Interviewer: A phenylalanine sits on a loop at this site, in an IPT/TIG domain-containing protein from Rhizobium. The binder is a nanobody, and both chains are numbered sequentially.

The target: MSKDKAEAEVKIDSLDPDPVEAPLFANKNFKIVGHGFSNKDLEVFISTDKKGSNKISEIKMSIDGHTTTTDDFLMVIAKPELGAPMKTVLWVAVELNGKFQDAKEGFKVV

The starting nanobody: QVQLVESGGGLVQAGGSLRLSCAASGRGFSDYVMGWFRQAPGKERDIVAAISGDGDKTYYADSVKGRFTISRDNAKNTVYLQMNSLKPEDTAVYYCNAVRNDDDIGTSYDSWGQGTQVTVSS

Structure prediction before any mutation:
């Protein structure tokens, strides 16, 4: 059993839906479920790997601002642009203050 | 919401050409990203090509680059797929797809046509 959860640590438990299937050139919202999302200075991005080492800039990500404070989930919007990898299952990743926190496999541009 | 009707499919010999059309009804055609997908028996539906609402961005699957051209005529509410140098591997039902953002909820809506059969004989 993992003991990695701490108040300052951000963790991704699941994606909703799983997998997230995002259309090319258009928006797709989805939910990231976990802990630590009430932290400030979160960045969410799509990566080719589970360590968040290769951010995919062609998939634009933003945090949906409709939720005022939510530690247990994060609503995000993805917009895949020209050059995004197609049909490959990719990783949803999060950083806090520029430091990698966690990633979860389950994002695909269709 | 938009309704889509494909046409132009049929039987063609390898090396030949076909032009598919997809007529859209409803408002705001230029707001839609239009796409062509295809599905061969026993396979998943795969993207073939896509074009942005104003036509300035296009995407092609690697298997069709240089042979297929997507275009749109926003005055006629129609998207086209010109298919040249056809191969037996291009045999599939081809579907038209329209996707529009809904900025109020941060996501998009899509519509699909009924499909048109393309059969390429050797």
């Amino acid at each position: 059993m993992s003991k990695d959860k701490a108040e300052a640590e951000v963790k991704i438990d699941s994606l909703d839906p799983d997998p997230v299937e995002a259309p090319l050139f258009a928006n797709k919202n989805f939910k990231i479920v976990g802990h630590g999302f009430s932290n400030k200075d979160l960045e969410v991005f799509i990566s080719t790997d589970k360590k968040g080492s290769n951010k995919i800039s062609e998939i634009k990500m933003s945090i949906d601002g409709h939720t005022t404070t939510t530690d247990d989930f994060l609503m995000v919007i993805a917009k895949p642009e020209l050059g995004a990898p197609m049909k490959t299952v990719l990783w949803v990743a999060v950083e806090l203050n520029g430091k990698f926190q966690d990633a979860k496999e389950g994002f695909k541009v269709v | 919401q938009v309704q889509l009707v494909e046409s132009g499919g049929g039987l063609v010999q390898a090396g030949g050409s076909l032009r598919l059309s997809c007529a859209a009804s409803g408002r705001g055609f230029s707001d839609y990203v239009m796409g062509w997908f295809r599905q061969a028996p026993g396979k998943e539906r795969d993207i073939v090509a896509a074009i942005s609402g104003d036509g300035d961005k296009t995407y092609y699957a690697d298997s069709v680059k240089g042979r297929f051209t997507i275009s749109r005529d926003n005055a006629k509410n129609t998207v086209y797929l010109q298919m040249n140098s056809l191969k037996p591997e291009d045999t599939a039902v081809y579907y038209c797809n329209a996707v529009r953002n809904d900025d109020d909820i941060g996501t998009s809506y899509d519509s699909w046509g009924q499909g048109t059969q393309v059969t390429v004989s050797s």

How do they meet?

Designer: Every structure and binding change here is a computed prediction, not an observation. The target's Phe25 lies against the binder's Val33, Ala50, Lys57 and Tyr59. The binder's CDR3 loop hydrogen-bonds to target Asn27 and Asn29, while framework Ile47 rests on target Met86 and framework Asp46 forms a salt bridge with target Lys87.

Interviewer: What happens with Gly28Pro, Asp56Val and Thr107Ile in the binder?

Designer: The modelled interface deteriorates. Positions 28 and 56, in CDR1 and CDR2, make no lasting contact. In CDR3, Thr107 hydrogen-bonds to target Asn29, whereas isoleucine lacks a hydroxyl and only grazes target Asn27. Neighbouring backbone bonds go too, probably outweighing new bonds from binder Asn101 and Asp103.

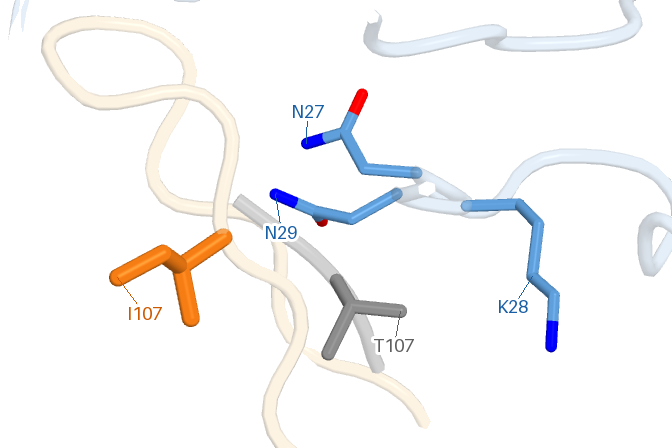
Thr107Ile beside target Asn27 and Asn29, with the old side chain gray, the new one orange and target residues blue. Here and below, any dashes link polar atoms that lie close in one sampled model; the description keeps to bonds found in a majority of the models.

Interviewer: And Tyr59Phe with Ser108Asp?

Designer: That variant is far inferior by the score, with no reliable placement on the target. In the starting design, Tyr59 in CDR2 lies against target Leu24, Phe25 and Met86, and Ser108 in CDR3 bonds to the backbone of target Asn27. Either the lost tyrosine hydroxyl or the added charge could be responsible.

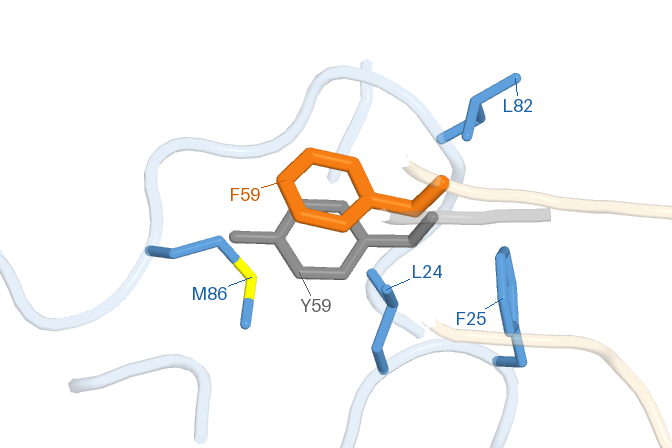
Tyr59Phe with target Leu24, Phe25 and Met86.

Interviewer: How about Ser52Asp, Asn101Phe and Thr107Gly?

Designer: They are predicted to diminish binding sharply, and no convincing complex forms. Phenylalanine cannot reproduce Asn101's side-chain hydrogen bonding at target Asn27, glycine removes the threonine facing target Asn29, and Asp52 in CDR2 puts charge near target Phe25. Any of these might hurt.

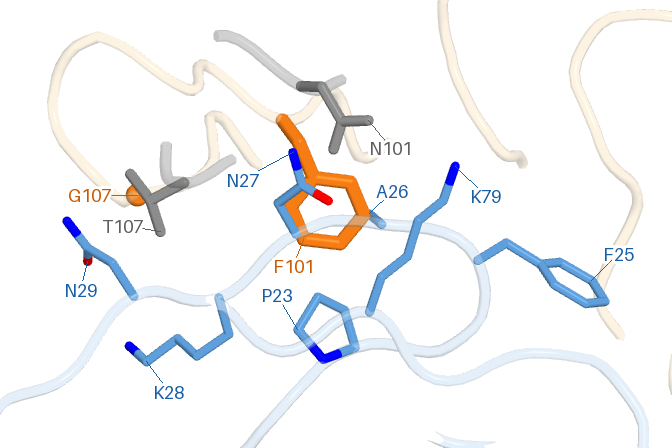
Asn101Phe and Thr107Gly overlaid on the earlier pose, near target Asn27 and Asn29.

Interviewer: What do Asn101His and Asp104Ser do?

Designer: The result is inferior by the score. His101 bonds to target Asn29, giving up the asparagine's contact with target Ala26 and its bond to the Asn27 backbone. Ser104 loses a faint contact with target His66. Binder Ile105 and Ser108 also lose backbone bonds, suggesting that CDR3 shifts.

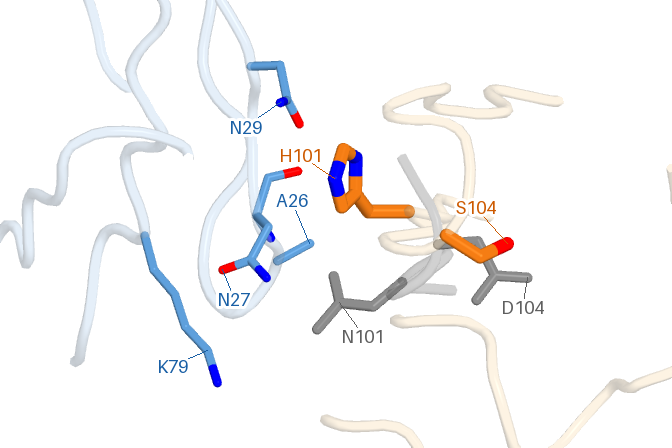
Asn101His and Asp104Ser near target Ala26, Asn27 and Asn29.

Interviewer: Where do Tyr59Gly and Ser108Arg lead?

Designer: The modelled interface deteriorates severely, leaving no dependable pose. Glycine removes the whole ring from the target's hydrophobic patch, and arginine may be too large for the serine's place beside target Asn27.

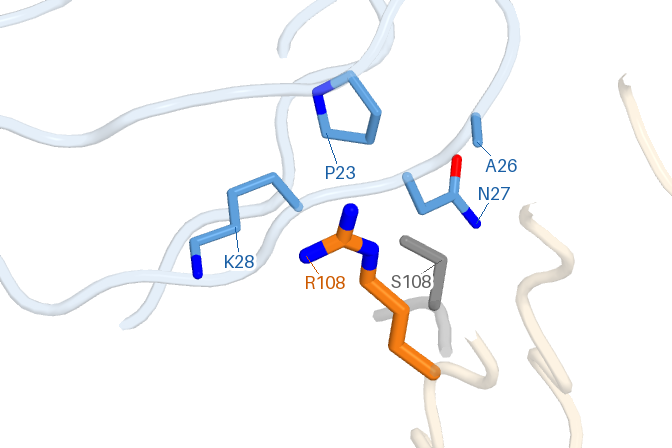
Ser108Arg overlaid on the earlier pose, near target Ala26 and Asn27.

Interviewer: And Thr58Ile with Tyr59Val?

Designer: This pair is predicted to diminish binding greatly, and its placement is uncertain. Thr58 in CDR2 only brushes target Phe25 and Leu82, so I suspect position 59: valine is hydrophobic, but probably too short to span the patch that tyrosine covers.

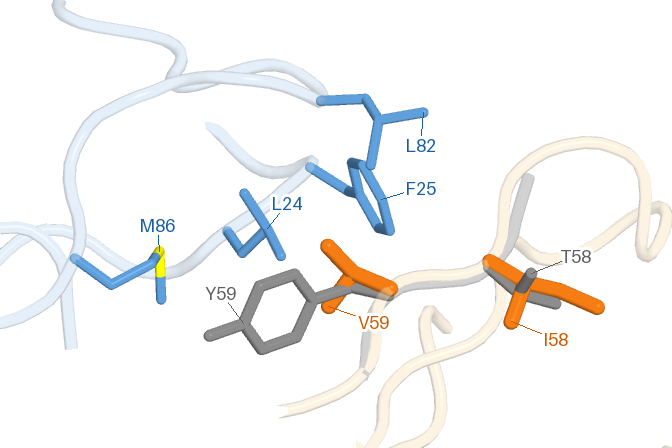
Tyr59Val and Thr58Ile overlaid on the earlier pose, with target Leu24, Phe25, Leu82 and Met86.

Interviewer: What about Val99Ile and Asp110Glu?

Designer: The modelled interface improves, and this becomes the running best. Both swaps lengthen a CDR3 side chain by one carbon. Ile99 keeps valine's contact with target Pro23 and also reaches Ala26, plausibly filling a small nonpolar space, while Glu110 just grazes that proline. Binder Asn101 gains a bond to the target's Phe25 backbone, and binder Asp103 one to target Asn27, though Ile105 and Ser108 each lose a backbone bond.

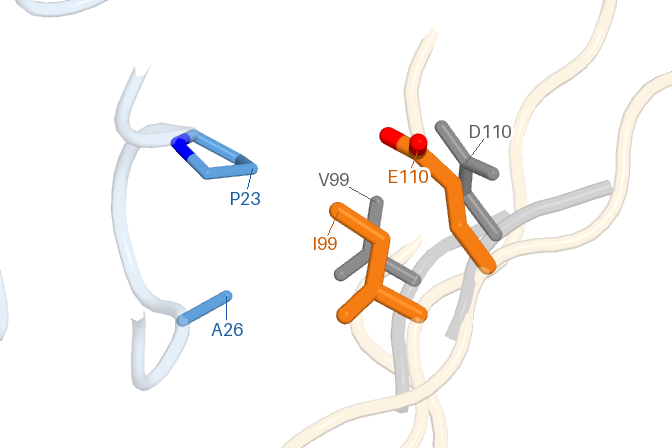
Val99Ile and Asp110Glu beside target Pro23 and Ala26.

Interviewer: On that new base, how do Gly106Asp and Ser108Thr fare?

Designer: They are far inferior by the score, without a trustworthy pose. Gly106 in CDR3 skims target Asn27, Asn29 and Ile77, where aspartate adds bulk and charge. Threonine keeps a hydroxyl, but its methyl might disturb Ser108's bond to the target's Asn27 backbone.

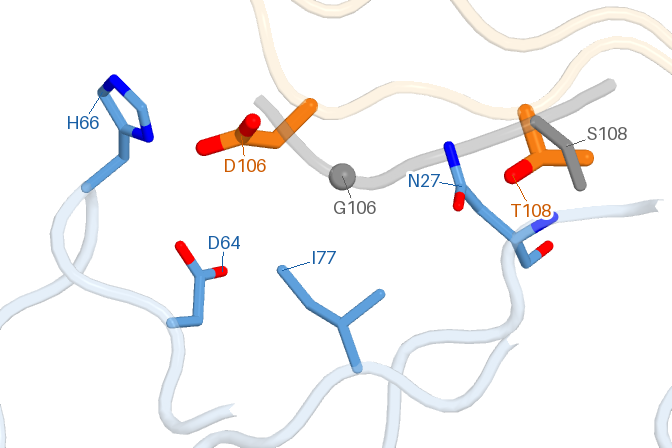
Gly106Asp and Ser108Thr overlaid on the earlier pose, near target Asn27, Asp64 and Ile77.

Interviewer: And Thr107Ile together with Ser108Thr?

Designer: These are predicted to diminish binding. Both positions lose their hydrogen bonds to target Asn27, and binder Asn101 loses its hold on target Phe25 and Ala26. A pose survives with Thr108 here, which hints that Asp106 contributes to the previous, larger drop.

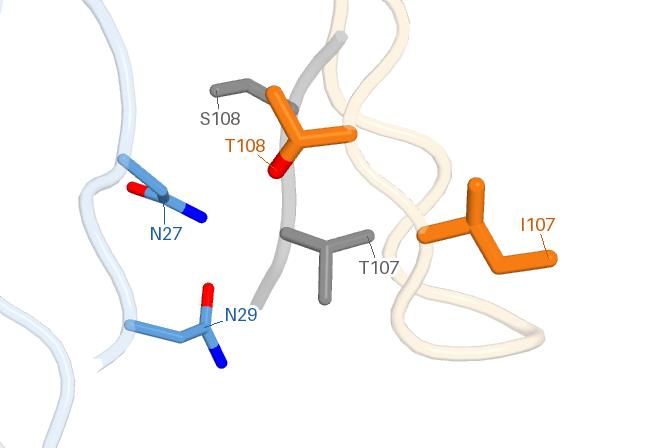
Ser108Thr and Thr107Ile beside target Asn27 and Asn29.

Interviewer: What comes of Ile105Asn and Gly106Asp?

Designer: The modelled interface deteriorates badly. Asn105 loses isoleucine's light contacts with target Asp64, His66 and Ile77. Asp106 bonds to target Asn29 and His66, but sits close to the target's negative Asp64, and binder Asn101 loses its bond to target Phe25. Charge repulsion may cost more than the new bonds repay.

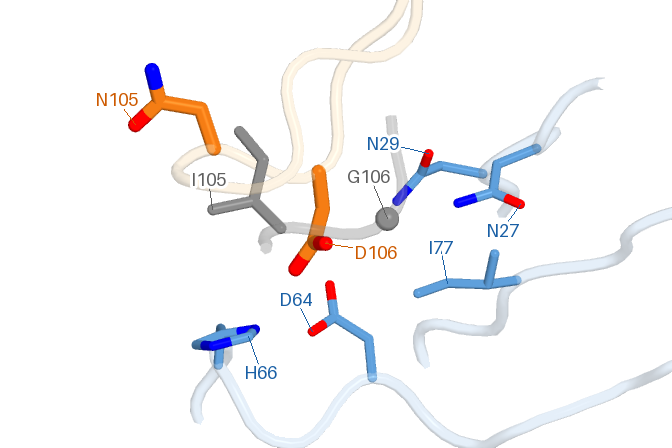
Gly106Asp and Ile105Asn near target Asn29, Asp64 and His66.

Interviewer: How about Ile99Leu, Ile105Leu and Ser108Phe?

Designer: By the score, that variant is much inferior, and it finds no reliable pose. The leucines move the branch point of side chains that touch the target, at Pro23 and Ala26 in the case of Ile99. The more drastic swap puts a bulky ring where Ser108 bonds to target Asn27, but the effects cannot be separated.

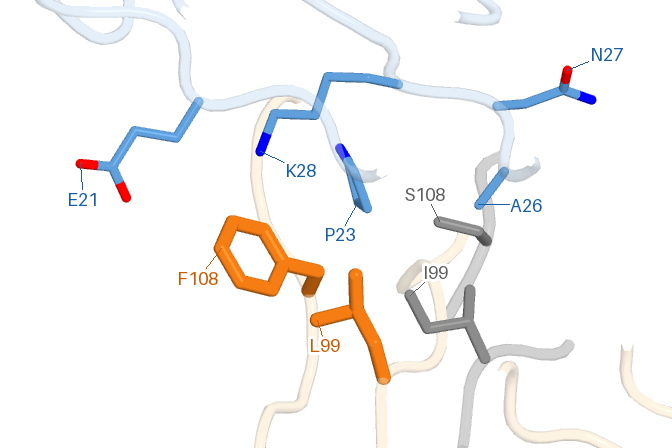
Ile99Leu and Ser108Phe near target Pro23, Ala26 and Asn27.

Interviewer: And Asn101Leu, Asp102His and Asp104Tyr?

Designer: They are predicted to diminish binding steeply, with no credible complex. The two CDR3 aspartates have only glancing contacts, whereas Asn101 bonds to the target backbone at Phe25 and Asn27. Leucine has a similar size but no amide, making it the likeliest cause.

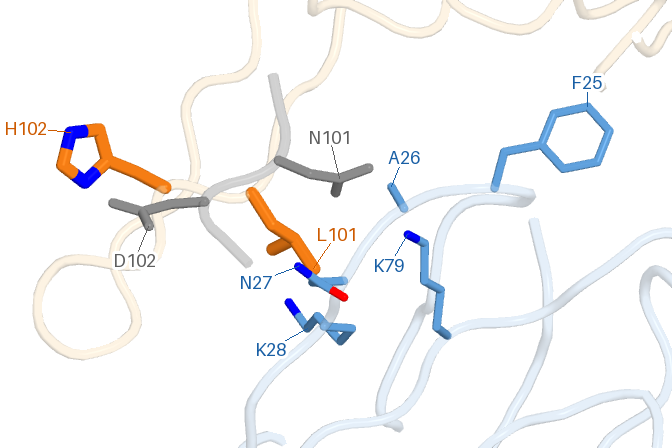
Asn101Leu and Asp102His overlaid on the earlier pose, near target Phe25, Ala26 and Asn27.

Interviewer: What happens with Gly28Phe, Ser52Leu and Gly53Asn?

Designer: The variant is superior by the score and takes over as the running best. Ser52 has no lasting contact in the preceding design, but Leu52 settles against target Phe25, a natural partner for a nonpolar side chain. That is the visible gain, although Phe28 and Asn53, which make no steady contact, could help indirectly.

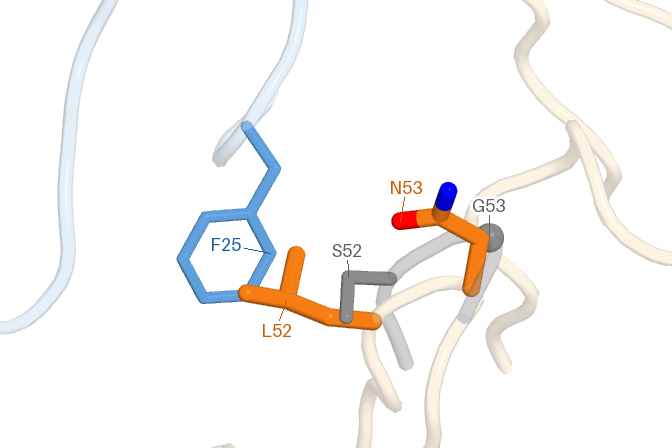
Ser52Leu and Gly53Asn near target Phe25.

Interviewer: From there, what about Leu52Val, Tyr59Gly and Ile99Met?

Designer: The modelled interface deteriorates drastically, and the pose becomes unreliable. Valine shortens the side chain on target Phe25, and glycine removes a ring that now covers target Leu24, Phe25, Leu82 and Met86. Flexible methionine also replaces the isoleucine on target Ala26. Lost hydrophobic packing is a reasonable explanation.

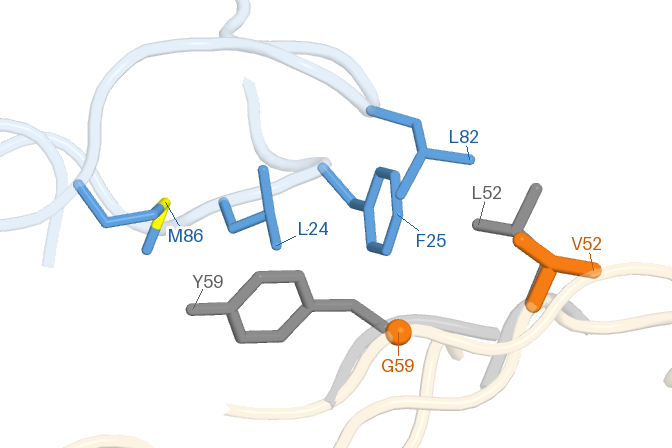
Tyr59Gly and Leu52Val overlaid on the earlier pose, with target Leu24, Phe25, Leu82 and Met86.

Interviewer: And Ile99Leu with Asn101Phe?

Designer: The pair is far inferior by the score, with no convincing placement. Leucine reshapes the contact with target Ala26, and phenylalanine cannot supply the amide that faces the target's Phe25 and Asn27 backbone. Every variant replacing Asn101 fares worse, though none changes it alone.

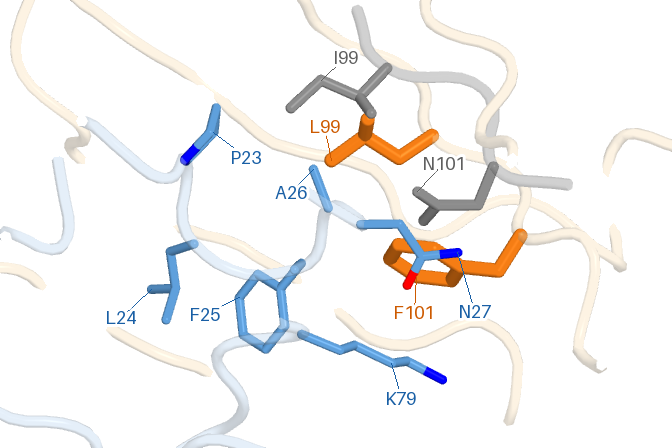
Asn101Phe and Ile99Leu near target Phe25, Ala26 and Asn27.

Interviewer: What do Asp54Thr and Tyr109Lys do?

Designer: They are predicted to boost binding, and both join the running best. Neither position, in CDR2 and CDR3 respectively, holds a steady contact before or after, so the contacts do not explain the gain.

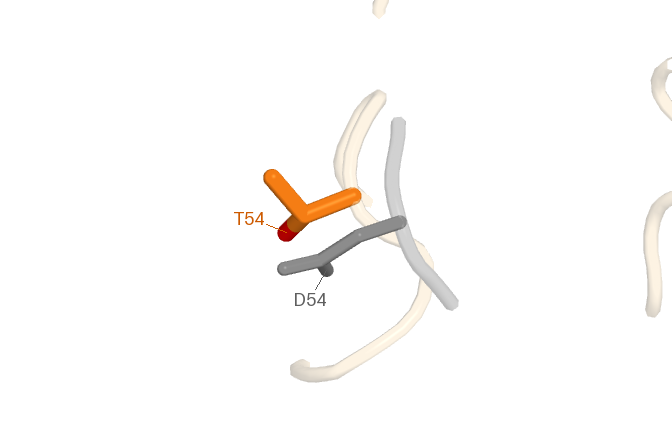
Asp54Thr, with no target residue close enough to be drawn.

Interviewer: Which design comes out best overall?

Designer: That last one, which carries Gly28Phe, Ser52Leu, Gly53Asn, Asp54Thr, Val99Ile, Tyr109Lys and Asp110Glu. It is far superior to the start by the score, and its interface is confidently predicted.

Its sequence: QVQLVESGGGLVQAGGSLRLSCAASGRFFSDYVMGWFRQAPGKERDIVAAILNTGDKTYYADSVKGRFTISRDNAKNTVYLQMNSLKPEDTAVYYCNAIRNDDDIGTSKESWGQGTQVTVSS

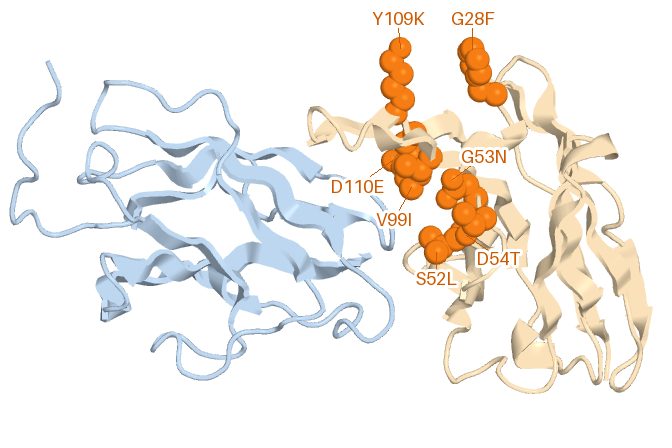
The final complex, with the target pale blue, the binder pale orange and side chains that differ from the start as orange spheres.

Interviewer: So what does this target want from a binder?

Designer: The predictions favor a hydrophobic cradle for target Phe25, built from binder Val33, Ala50, Leu52 and Tyr59. That tyrosine and Ile47 also cover target Leu24 and Met86, while Ile99 meets target Ala26.

Beside the cradle, they favor compact CDR3 residues that hydrogen-bond to the target: Asn101 to the Phe25 and Asn27 backbone, Asp103, Thr107 and Ser108 to Asn27, and the Gly106 backbone to Asn29. Binder Asp46 and Asp103 add salt bridges to target Lys87 and Lys79.

Since the swaps come in groups, the warnings are inferences. The predictions argue against replacing binder Tyr59 or Asn101, putting isoleucine or glycine at 107, enlarging Ser108, or placing negative charge at 106, near target Asp64.